# Reading a nanobody interface on an archaeal Nmd3 domain

Our target comes from an Nmd3 N-terminal domain-containing protein of a Candidatus Woesearchaeota archaeon: MQKQHNAEYFEAIIQIRPLNKEVIEYVFDLIKKRRDVFVSKTNFEKYGCDIYISDQRYAKSIGKRLKARFKGGILKKSMKLHSYSRIKSKKIYRVTICFRYENENQKDL

Our starting binder is a nanobody, numbered sequentially along its chain: QVQLQESGGGLVQPGGSLTLSCAASGYTDENYAVGWFRQAPGKENEGVAAILTIADYPTYADSVKGRFTISRDNAKDTVYLRMNSLKPEDTAIYYCASGKNFSLRFSDYDYWGQGTQVTVSS

Structure prediction before any mutation:
């Protein structure tokens, strides 16, 4: 059944650059508000973290909220063709939303 | 070096409950995730639940959603797996693991406990 793959499913990646605890916590606060959206995995590195999220429209909304909440941040979006849905008769894209925010006061990770 | 010790396993009747504990000691500065995994005889290791510690964000395998709850103690040195409505299919050795990356994939976890047996049988 499709349920055995739900834990790994994602439609978008939210990238936080560099690591910033306040930014990461804010992203997860937003995700927790949506019961129909989940994070399938995260990757943490010295240069930042990647958050794999199940809904690309909500990921884009999170990007807009990040830009508004963290003034001076730079938001970049890229899209990559992932597949074609015959049921929906349209191309399916995987979205990467990169938020770069250089707040020296809040780099505590 | 991180050391993990599971406790709380045992024998329980179908429909019963158990709470597993995972106590962590040692260096954990880059361990952002704690997961529970299980292995039944003749089966592959299976992710059960994981928690992203920076956000207290849990995830669960579909087979345990609504029955199991992963949580973390306020002192942040112990992770729990509360297991309700246990079924014979939940019988396995349960392992606690920690690592840098949050997921239900065992290959993403670096440090492992010795395991605790859970047996659900009448």
């Amino acid at each position: 059944m499709q349920k055995q793959h739900n834990a790994e499913y994602f439609e978008a990646i939210i990238q936080i650059r560099p690591l910033n605890k306040e930014v990461i916590e804010y992203v997860f606060d937003l995700i927790k508000k949506r019961r129909d959206v989940f994070v399938s995995k995260t990757n943490f590195e010295k240069y930042g973290c990647d958050i794999y999220i199940s809904d690309q429209r909500y990921a884009k909304s999170i990007g807009k909220r990040l830009k508004a909440r963290f003034k001076g941040g730079i938001l970049k979006k890229s899209m990559k063709l992932h597949s074609y849905s015959r049921i929906k008769s349209k191309k399916i894209y995987r979205v990467t939303i990169c938020f770069r925010y250089e707040n020296e006061n809040q780099k505590d990770l | 070096q991180v050391q993990l010790q599971e406790s709380g396993g045992g024998l329980v009747q179908p429909g019963g409950s158990l709470t597993l504990s995972c106590a962590a000691s040692g260096y954990t500065d880059e361990n952002y995730a704690v997961g529970w995994f299980r292995q039944a005889p003749g089966k592959e290791n299976e992710g059960v639940a994981a928690i992203l510690t920076i956000a207290d964000y849990p995830t669960y395998a579909d087979s345990v959603k609504g029955r199991f709850t992963i949580s973390r103690d306020n002192a942040k040195d112990t992770v729990y797996l509360r297991m309700n409505s246990l079924k014979p299919e939940d019988t396995a050795i349960y392992y606690c693991a920690s690592g840098k990356n949050f997921s239900l994939r065992f290959s993403d976890y670096d440090y492992w406990g010795q395991g605790t047996q859970v047996t659900v049988s009448s």

The site combines a target helix, including Phe28 and Lys32, with a strand from Ser40 to Phe44 and nearby loops. The binder's CDR2 loop faces the helix, CDR3 runs along the strand, and CDR1 reaches target Phe44.

Every structure and verdict here comes from computed predictions, with nothing measured. We compare each candidate with the best design so far, the reference.

## Aromatic contacts across the site

We begin with Y32M/Y57W/N101T. Binder Tyr32 rests on target Phe44. Binder Tyr57 lies against target Phe28, Ile31, Lys32 and Val39, hydrogen-bonding to the Val39 backbone. Binder Asn101 touches target Thr42 and Asn43 and bonds to the Phe44 backbone.

Predicted binding goes down sharply. The methionine keeps its contact, and the threonine shifts to target Lys41 and Asn43. Tryptophan keeps the packing but loses the hydrogen bond, so the missing tyrosine hydroxyl may contribute.

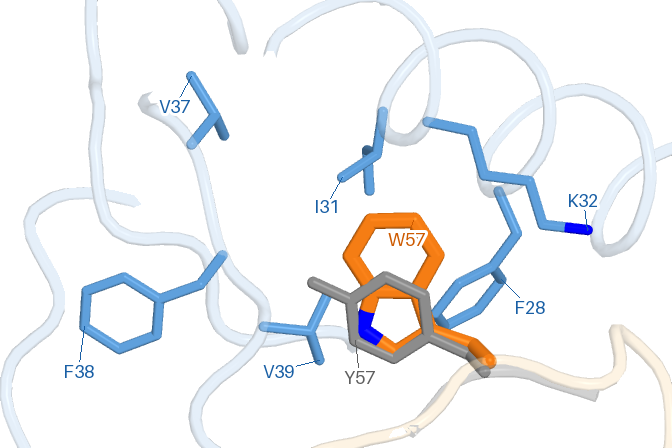
Y57W beside target Phe28, Ile31, Lys32 and Val39, with the old side chain gray, the new one orange and the target blue. Throughout, dashed lines are the polar contacts of just the one model drawn; the text counts only contacts that most of the models share.

Y57R/R105Y replaces that same tyrosine, along with binder Arg105, which touches target Glu8 near the like-charged Lys41. Predicted recognition is much poorer, and the pose shifts. Binder Arg57 pairs with target Asp29 but sits near target Lys32 and loses the Val39 bond, while binder Tyr105 bonds to target His5. A salt bridge apparently cannot replace the ring's fit.

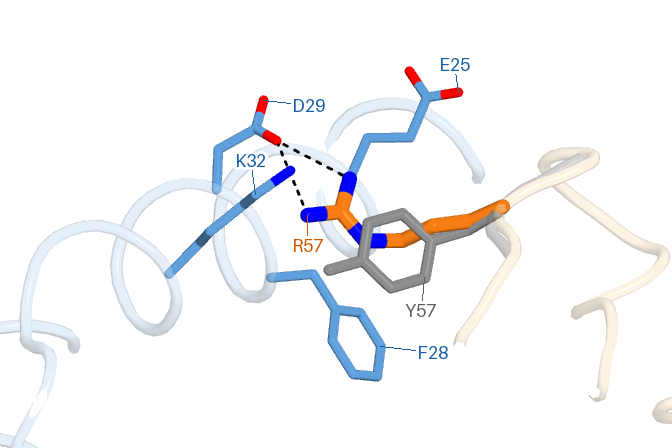
Y57R with target Glu25, Phe28, Asp29 and Lys32.

Next is L52Y/I54P/F102V. Binder Leu52 touches target Phe28 and Phe44, and binder Ile54 touches target Lys21, Ile24 and Leu109. Binder Phe102 covers target Val39, Lys41 and Thr42, pairing backbones with Thr42.

This candidate is a drop, predicted to bind far worse. No reliable pose emerges, so we cannot tell which of the three disturbed contacts matters most.

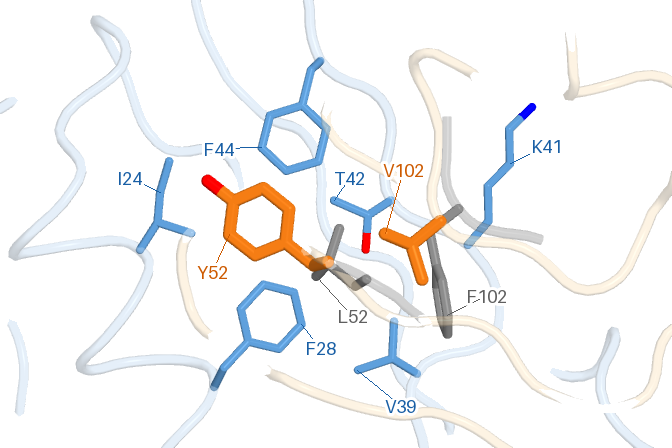
F102V and L52Y near target Phe28, Val39, Thr42 and Phe44.

## CDR1 and target Phe44

D29S/Y32K/S103G changes binder Asp29, which has no steady contact, Tyr32, on target Phe44, and Ser103, which grazes target Ser40 and Lys41. With these in place, the binder is predicted to match the reference. The lysine lies against target Phe44 and Leu109, and the other two remain peripheral. Lysine's long hydrocarbon stem can plausibly stand in for the ring.

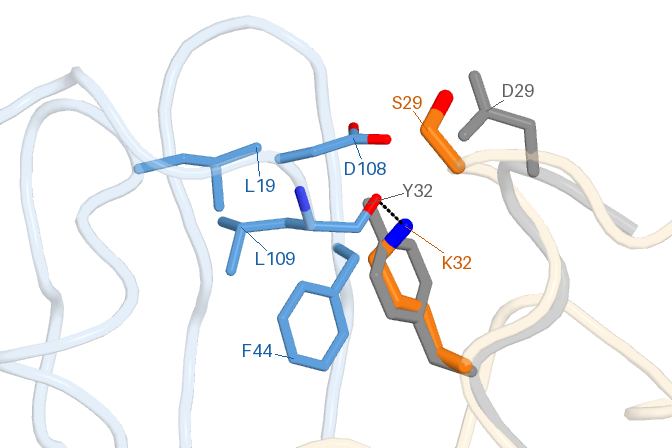
Y32K and D29S near target Phe44 and Leu109.

Y32K/D56G replaces the tyrosine on target Phe44 again, along with binder Asp56, which just brushes target Lys32. The predicted interaction gains strength, and this becomes the reference.

Both new residues keep the old contacts, while the binder loses a little contact with target Thr42, so contacts don't explain the gain. Glycine might ease the CDR2 turn, but neither mutation is tested alone.

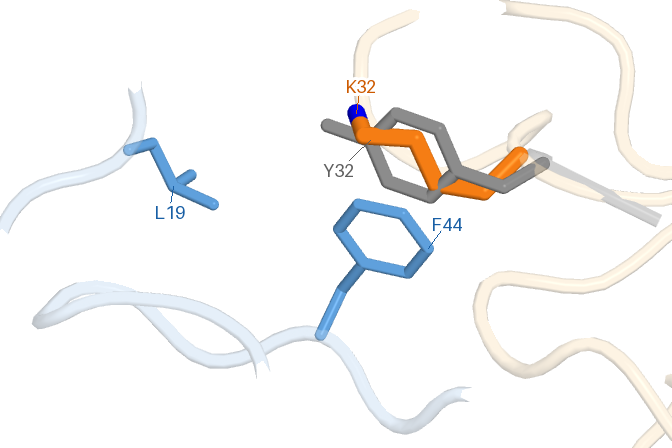
Y32K with target Leu19 and Phe44.

## CDR2 on the helix, CDR3 on the strand

Now consider I54R/N101L/F102T. Binder Ile54 sits by target Lys21, Ile24 and Leu109, Asn101 bonds to the target Phe44 backbone, and Phe102 covers the strand. The binder is predicted to underperform the reference badly, and it finds no convincing pose. Placing a positive charge near target Lys21 and removing the phenyl ring could both be costly.

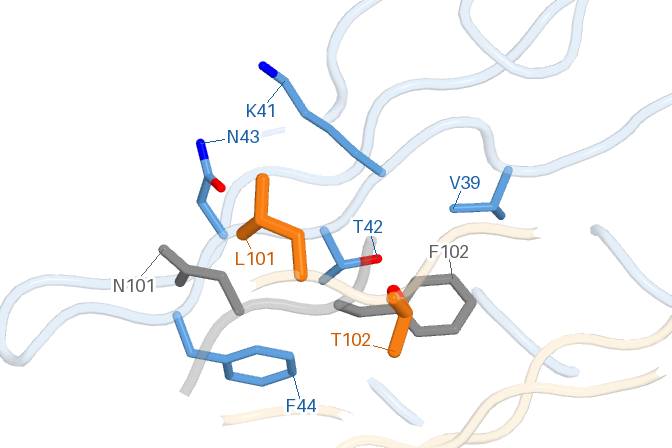
F102T and N101L along target Val39 and Lys41 to Phe44.

L52K/A55L/K100F alters binder Leu52, between the target phenylalanines, and Ala55, which touches target Phe28 and bonds through its backbone to target Lys32. It also replaces binder Lys100, the salt-bridge partner of target Glu45. Predicted binding falls steeply, with no dependable pose. Burying a charge at binder position 52 is one plausible cause.

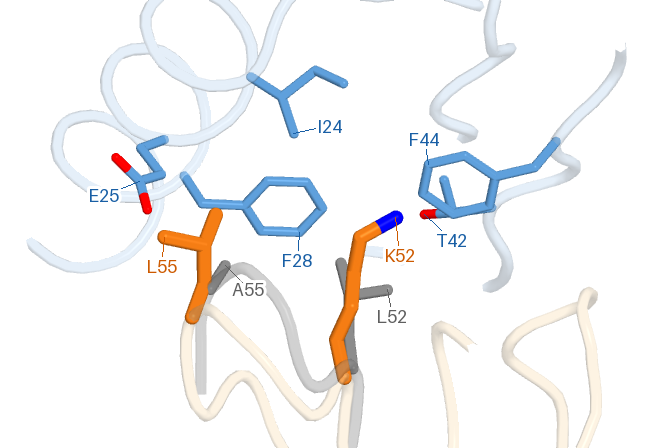
L52K and A55L near target Ile24, Phe28 and Phe44.

K32Y/I54Q/N101M restores tyrosine for binder Lys32 on target Phe44, and replaces Ile54 at the helix and Asn101 at the strand. Modelled recognition is far poorer. Tyrosine keeps the contact, but glutamine only skims the helix, and methionine touches target Asn43 without the Phe44 bond. Binder position 54 may prefer a compact nonpolar group.

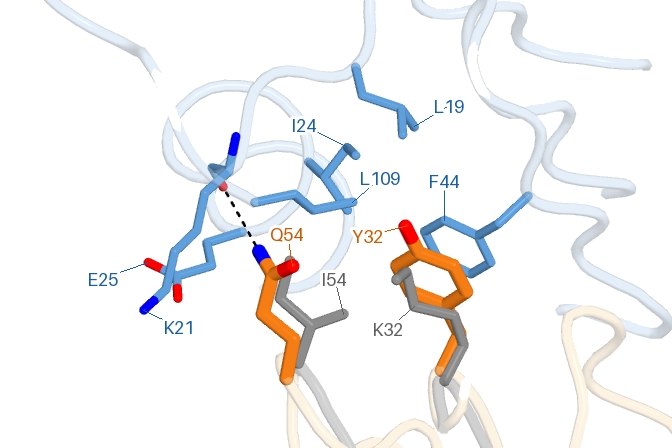
I54Q and K32Y near target Lys21, Ile24 and Phe44.

L52Y/I54E/N101L changes binder Leu52, on target Phe28 and Phe44, Ile54, on Lys21 and Ile24, and Asn101, on Asn43. Drop this one: it is predicted to bind much worse and has no settled pose. Tyrosine may crowd the leucine's space, and having target Lys21 nearby does not appear to rescue the glutamate.

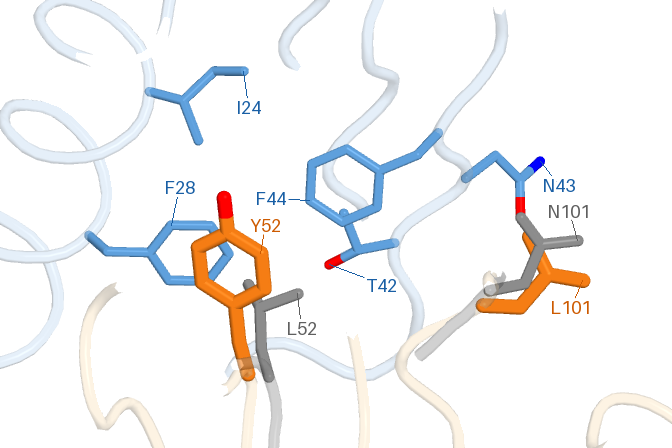
N101L and L52Y near target Phe28, Asn43 and Phe44.

K32Y/N101I/F102T swaps binder Lys32, on target Phe44, and the two strand-facing residues Asn101 and Phe102. With these in place, the binder is expected to fall far short of the reference.

The tyrosine has no steady contact, and isoleucine touches target Lys41 and Asn43. Threonine bonds to target Thr42 but loses the ring's packing, suggesting that hydrogen bonds alone are insufficient here.

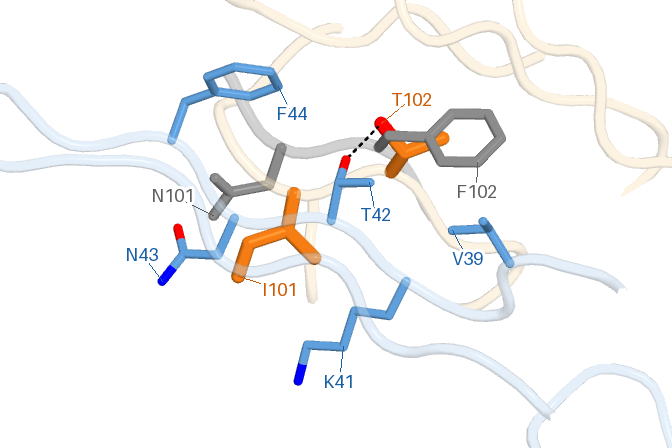
F102T and N101I along target Val39 and Lys41 to Phe44.

K32F/A55M/G56Q changes binder Lys32, on target Phe44, Ala55, on Phe28, and Gly56, at the fringe of the helix. The predicted interaction keeps the strength of the reference.

Phenylalanine stays on target Phe44 and glutamine remains marginal. Methionine adds target Ile24 and Glu25, but binder Ile54 leaves the helix for Phe44, and binder Tyr57 loses target Ile31. Gains and losses may cancel.

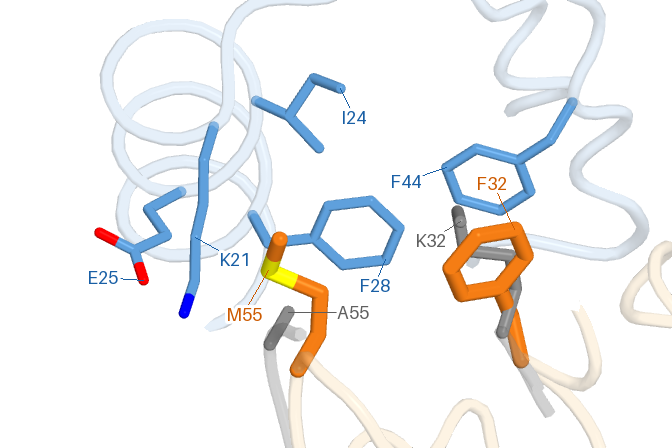
A55M and K32F near target Ile24, Glu25, Phe28 and Phe44.

## The strand edge and its neighbors

In D29E/K100L/N101Y, binder Asp29 starts out grazing target Leu109, Lys100 pairs with target Glu45, and Asn101 bonds to the target Phe44 backbone. The binder is predicted to underperform the reference.

Glutamate makes no steady contact. Leucine gives up the salt bridge but pairs backbones with target Phe44, and tyrosine bonds to target Glu45. This exchange of polar contacts doesn't clearly explain the decline.

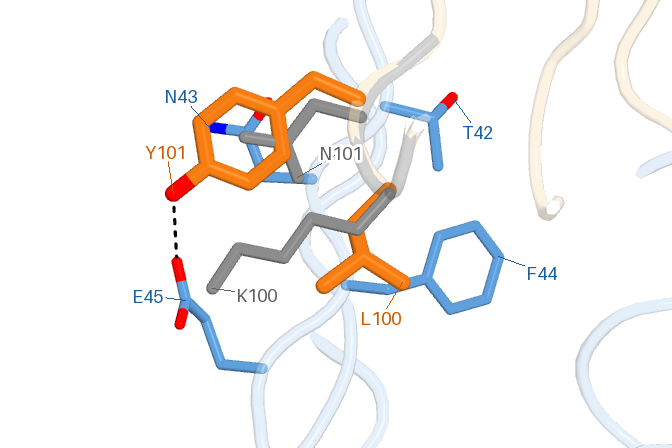
N101Y and K100L beside target Thr42 to Glu45.

Y57R/N101K replaces binder Tyr57 and Asn101, which bond to the target backbone at Val39 and Phe44 respectively. Predicted binding goes down heavily, and no credible pose remains. Probably the loss of the tyrosine hurts again, and both new positive charges would lie near target lysines.

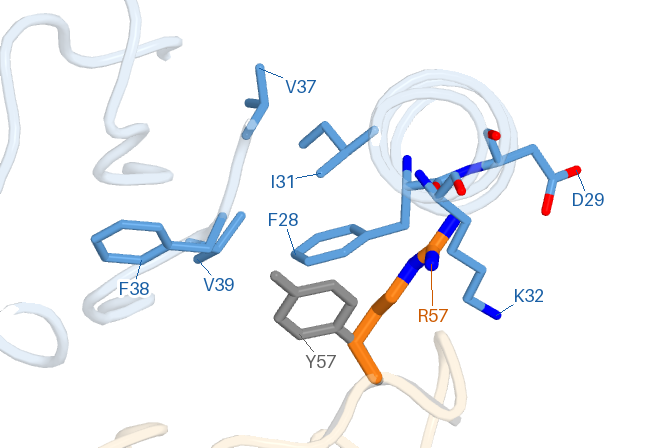
Y57R near target Phe28, Ile31, Lys32 and Val39.

I54V/N101T/R105N changes binder Ile54, on target Lys21, Ile24 and Leu109, Asn101, on Asn43 and Phe44, and Arg105, now salt-bridged to target Glu8. Predicted recognition is better, and we carry all three mutations into a new reference.

Valine keeps only target Lys21, threonine touches target Lys41 and Asn43, and asparagine scarcely reaches target Glu8. Binder Lys100 trades its salt bridge for backbone pairing with target Phe44. That pairing also appears in poorer candidates, so it cannot explain the gain alone. N101T was in our first candidate too, so threonine is no guarantee either.

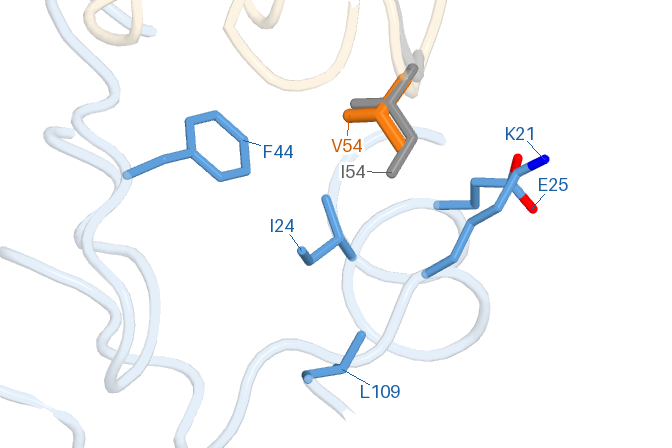
I54V near target Lys21, Ile24 and Glu25.

F102I/S103L replaces binder Phe102, on target Val39, Lys41 and Thr42, and Ser103, which brushes target Ser40 and Lys41. This candidate is a drop, with far weaker predicted binding.

The pose shifts. Leucine reaches target Ala7 and Ser40, but isoleucine keeps only target Val39, and backbone pairing with target Thr42 and Phe44 disappears. The flat ring may help hold CDR3 against the strand.

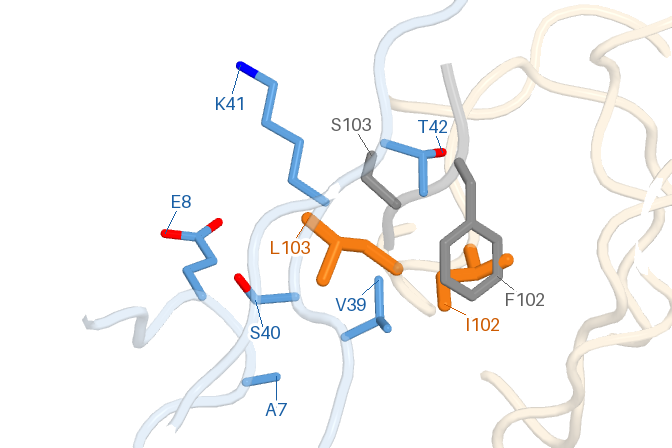
F102I and S103L near target Ala7 and Val39 to Thr42.

A55P/F102Y/L104T changes binder Ala55, bonded to target Lys32, Phe102 on the strand, and Leu104, which grazes target Ala7. With these in place, the binder is predicted to trail the reference by a wide margin.

Tyrosine preserves the ring's contacts, and threonine settles on target Ala7. Proline touches target Glu25 and Phe28, while the Lys32 bond passes to binder Gly56. Contacts explain little here, though proline could strain the loop, or the added hydroxyl could fit poorly.

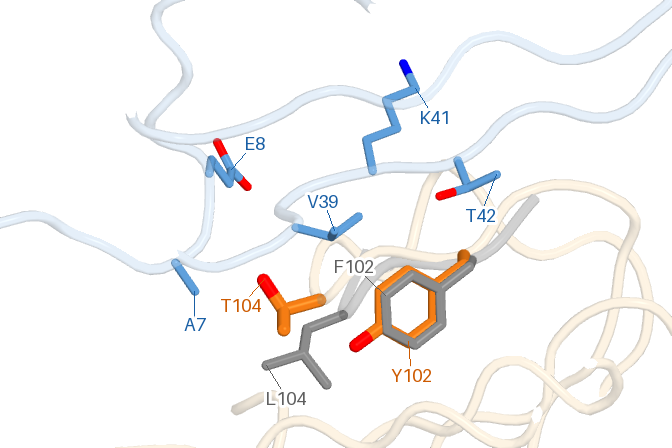
F102Y and L104T near target Ala7, Val39, Lys41 and Thr42.

K32L/K100E/F102M replaces binder Lys32 and Lys100, both at target Phe44, and Phe102 on the strand. The predicted interaction loses a great deal of strength.

Leucine and glutamate retain the Phe44 contacts, and methionine keeps the backbone pairing with target Thr42 but none of the packing. The missing ring is a likely factor, and glutamate may also repel target Glu45.

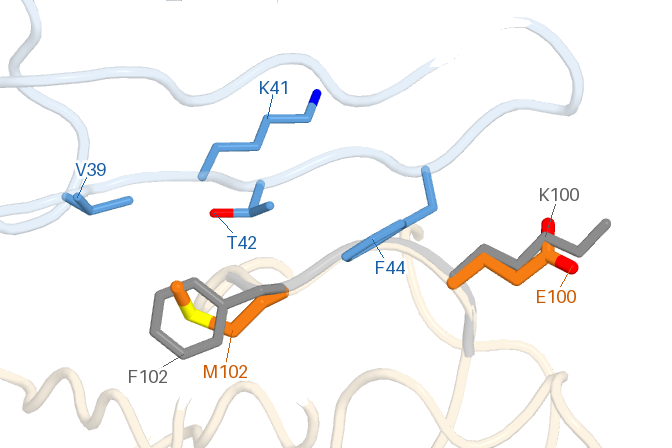
F102M and K100E near target Val39, Lys41, Thr42 and Phe44.

## What this surface asks for

The best design overall carries Y32K/I54V/D56G/N101T/R105N and is predicted to bind better than the start, with a confidently modelled interface: QVQLQESGGGLVQPGGSLTLSCAASGYTDENKAVGWFRQAPGKENEGVAAILTVAGYPTYADSVKGRFTISRDNAKDTVYLRMNSLKPEDTAIYYCASGKTFSLNFSDYDYWGQGTQVTVSS

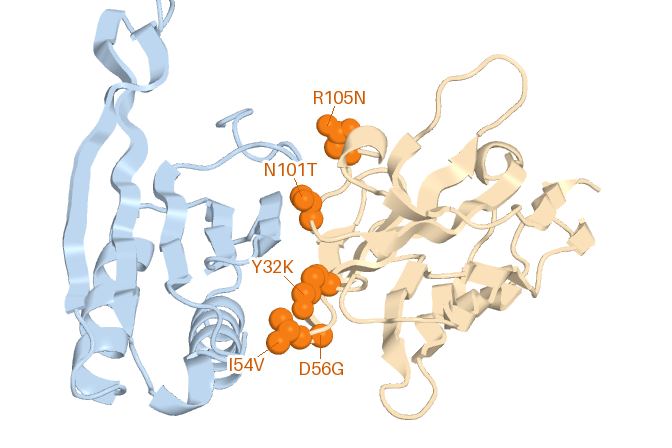
The final complex, with the target pale blue, the binder pale orange and side chains that differ from the start as orange spheres.

Because mutations came in groups, these preferences are inferences. The predictions favor keeping three binder residues. Leu52 spans target Phe28 and Phe44. Tyr57 supplies a ring for the helix and a hydroxyl for the target Val39 backbone. Phe102 covers target Val39, Lys41 and Thr42. Every candidate replacing one of them is predicted to bind far worse, even with a different aromatic ring.

Around that core, the predictions favor a compact hydrophobe at binder position 54 and a small polar residue at 101, with the backbone at 100 and 102 paired to the target strand. Binder position 32 accepts lysine or an aromatic ring against target Phe44, position 55 accepts alanine or methionine, and glycine suits 56. The salt bridges to target Glu8 and Glu45 appear dispensable.

On the same computed evidence, avoid charge at binder positions 52, 54 and 57, proline in CDR2, bulky side chains at 101, and giving up the ring's packing at 102.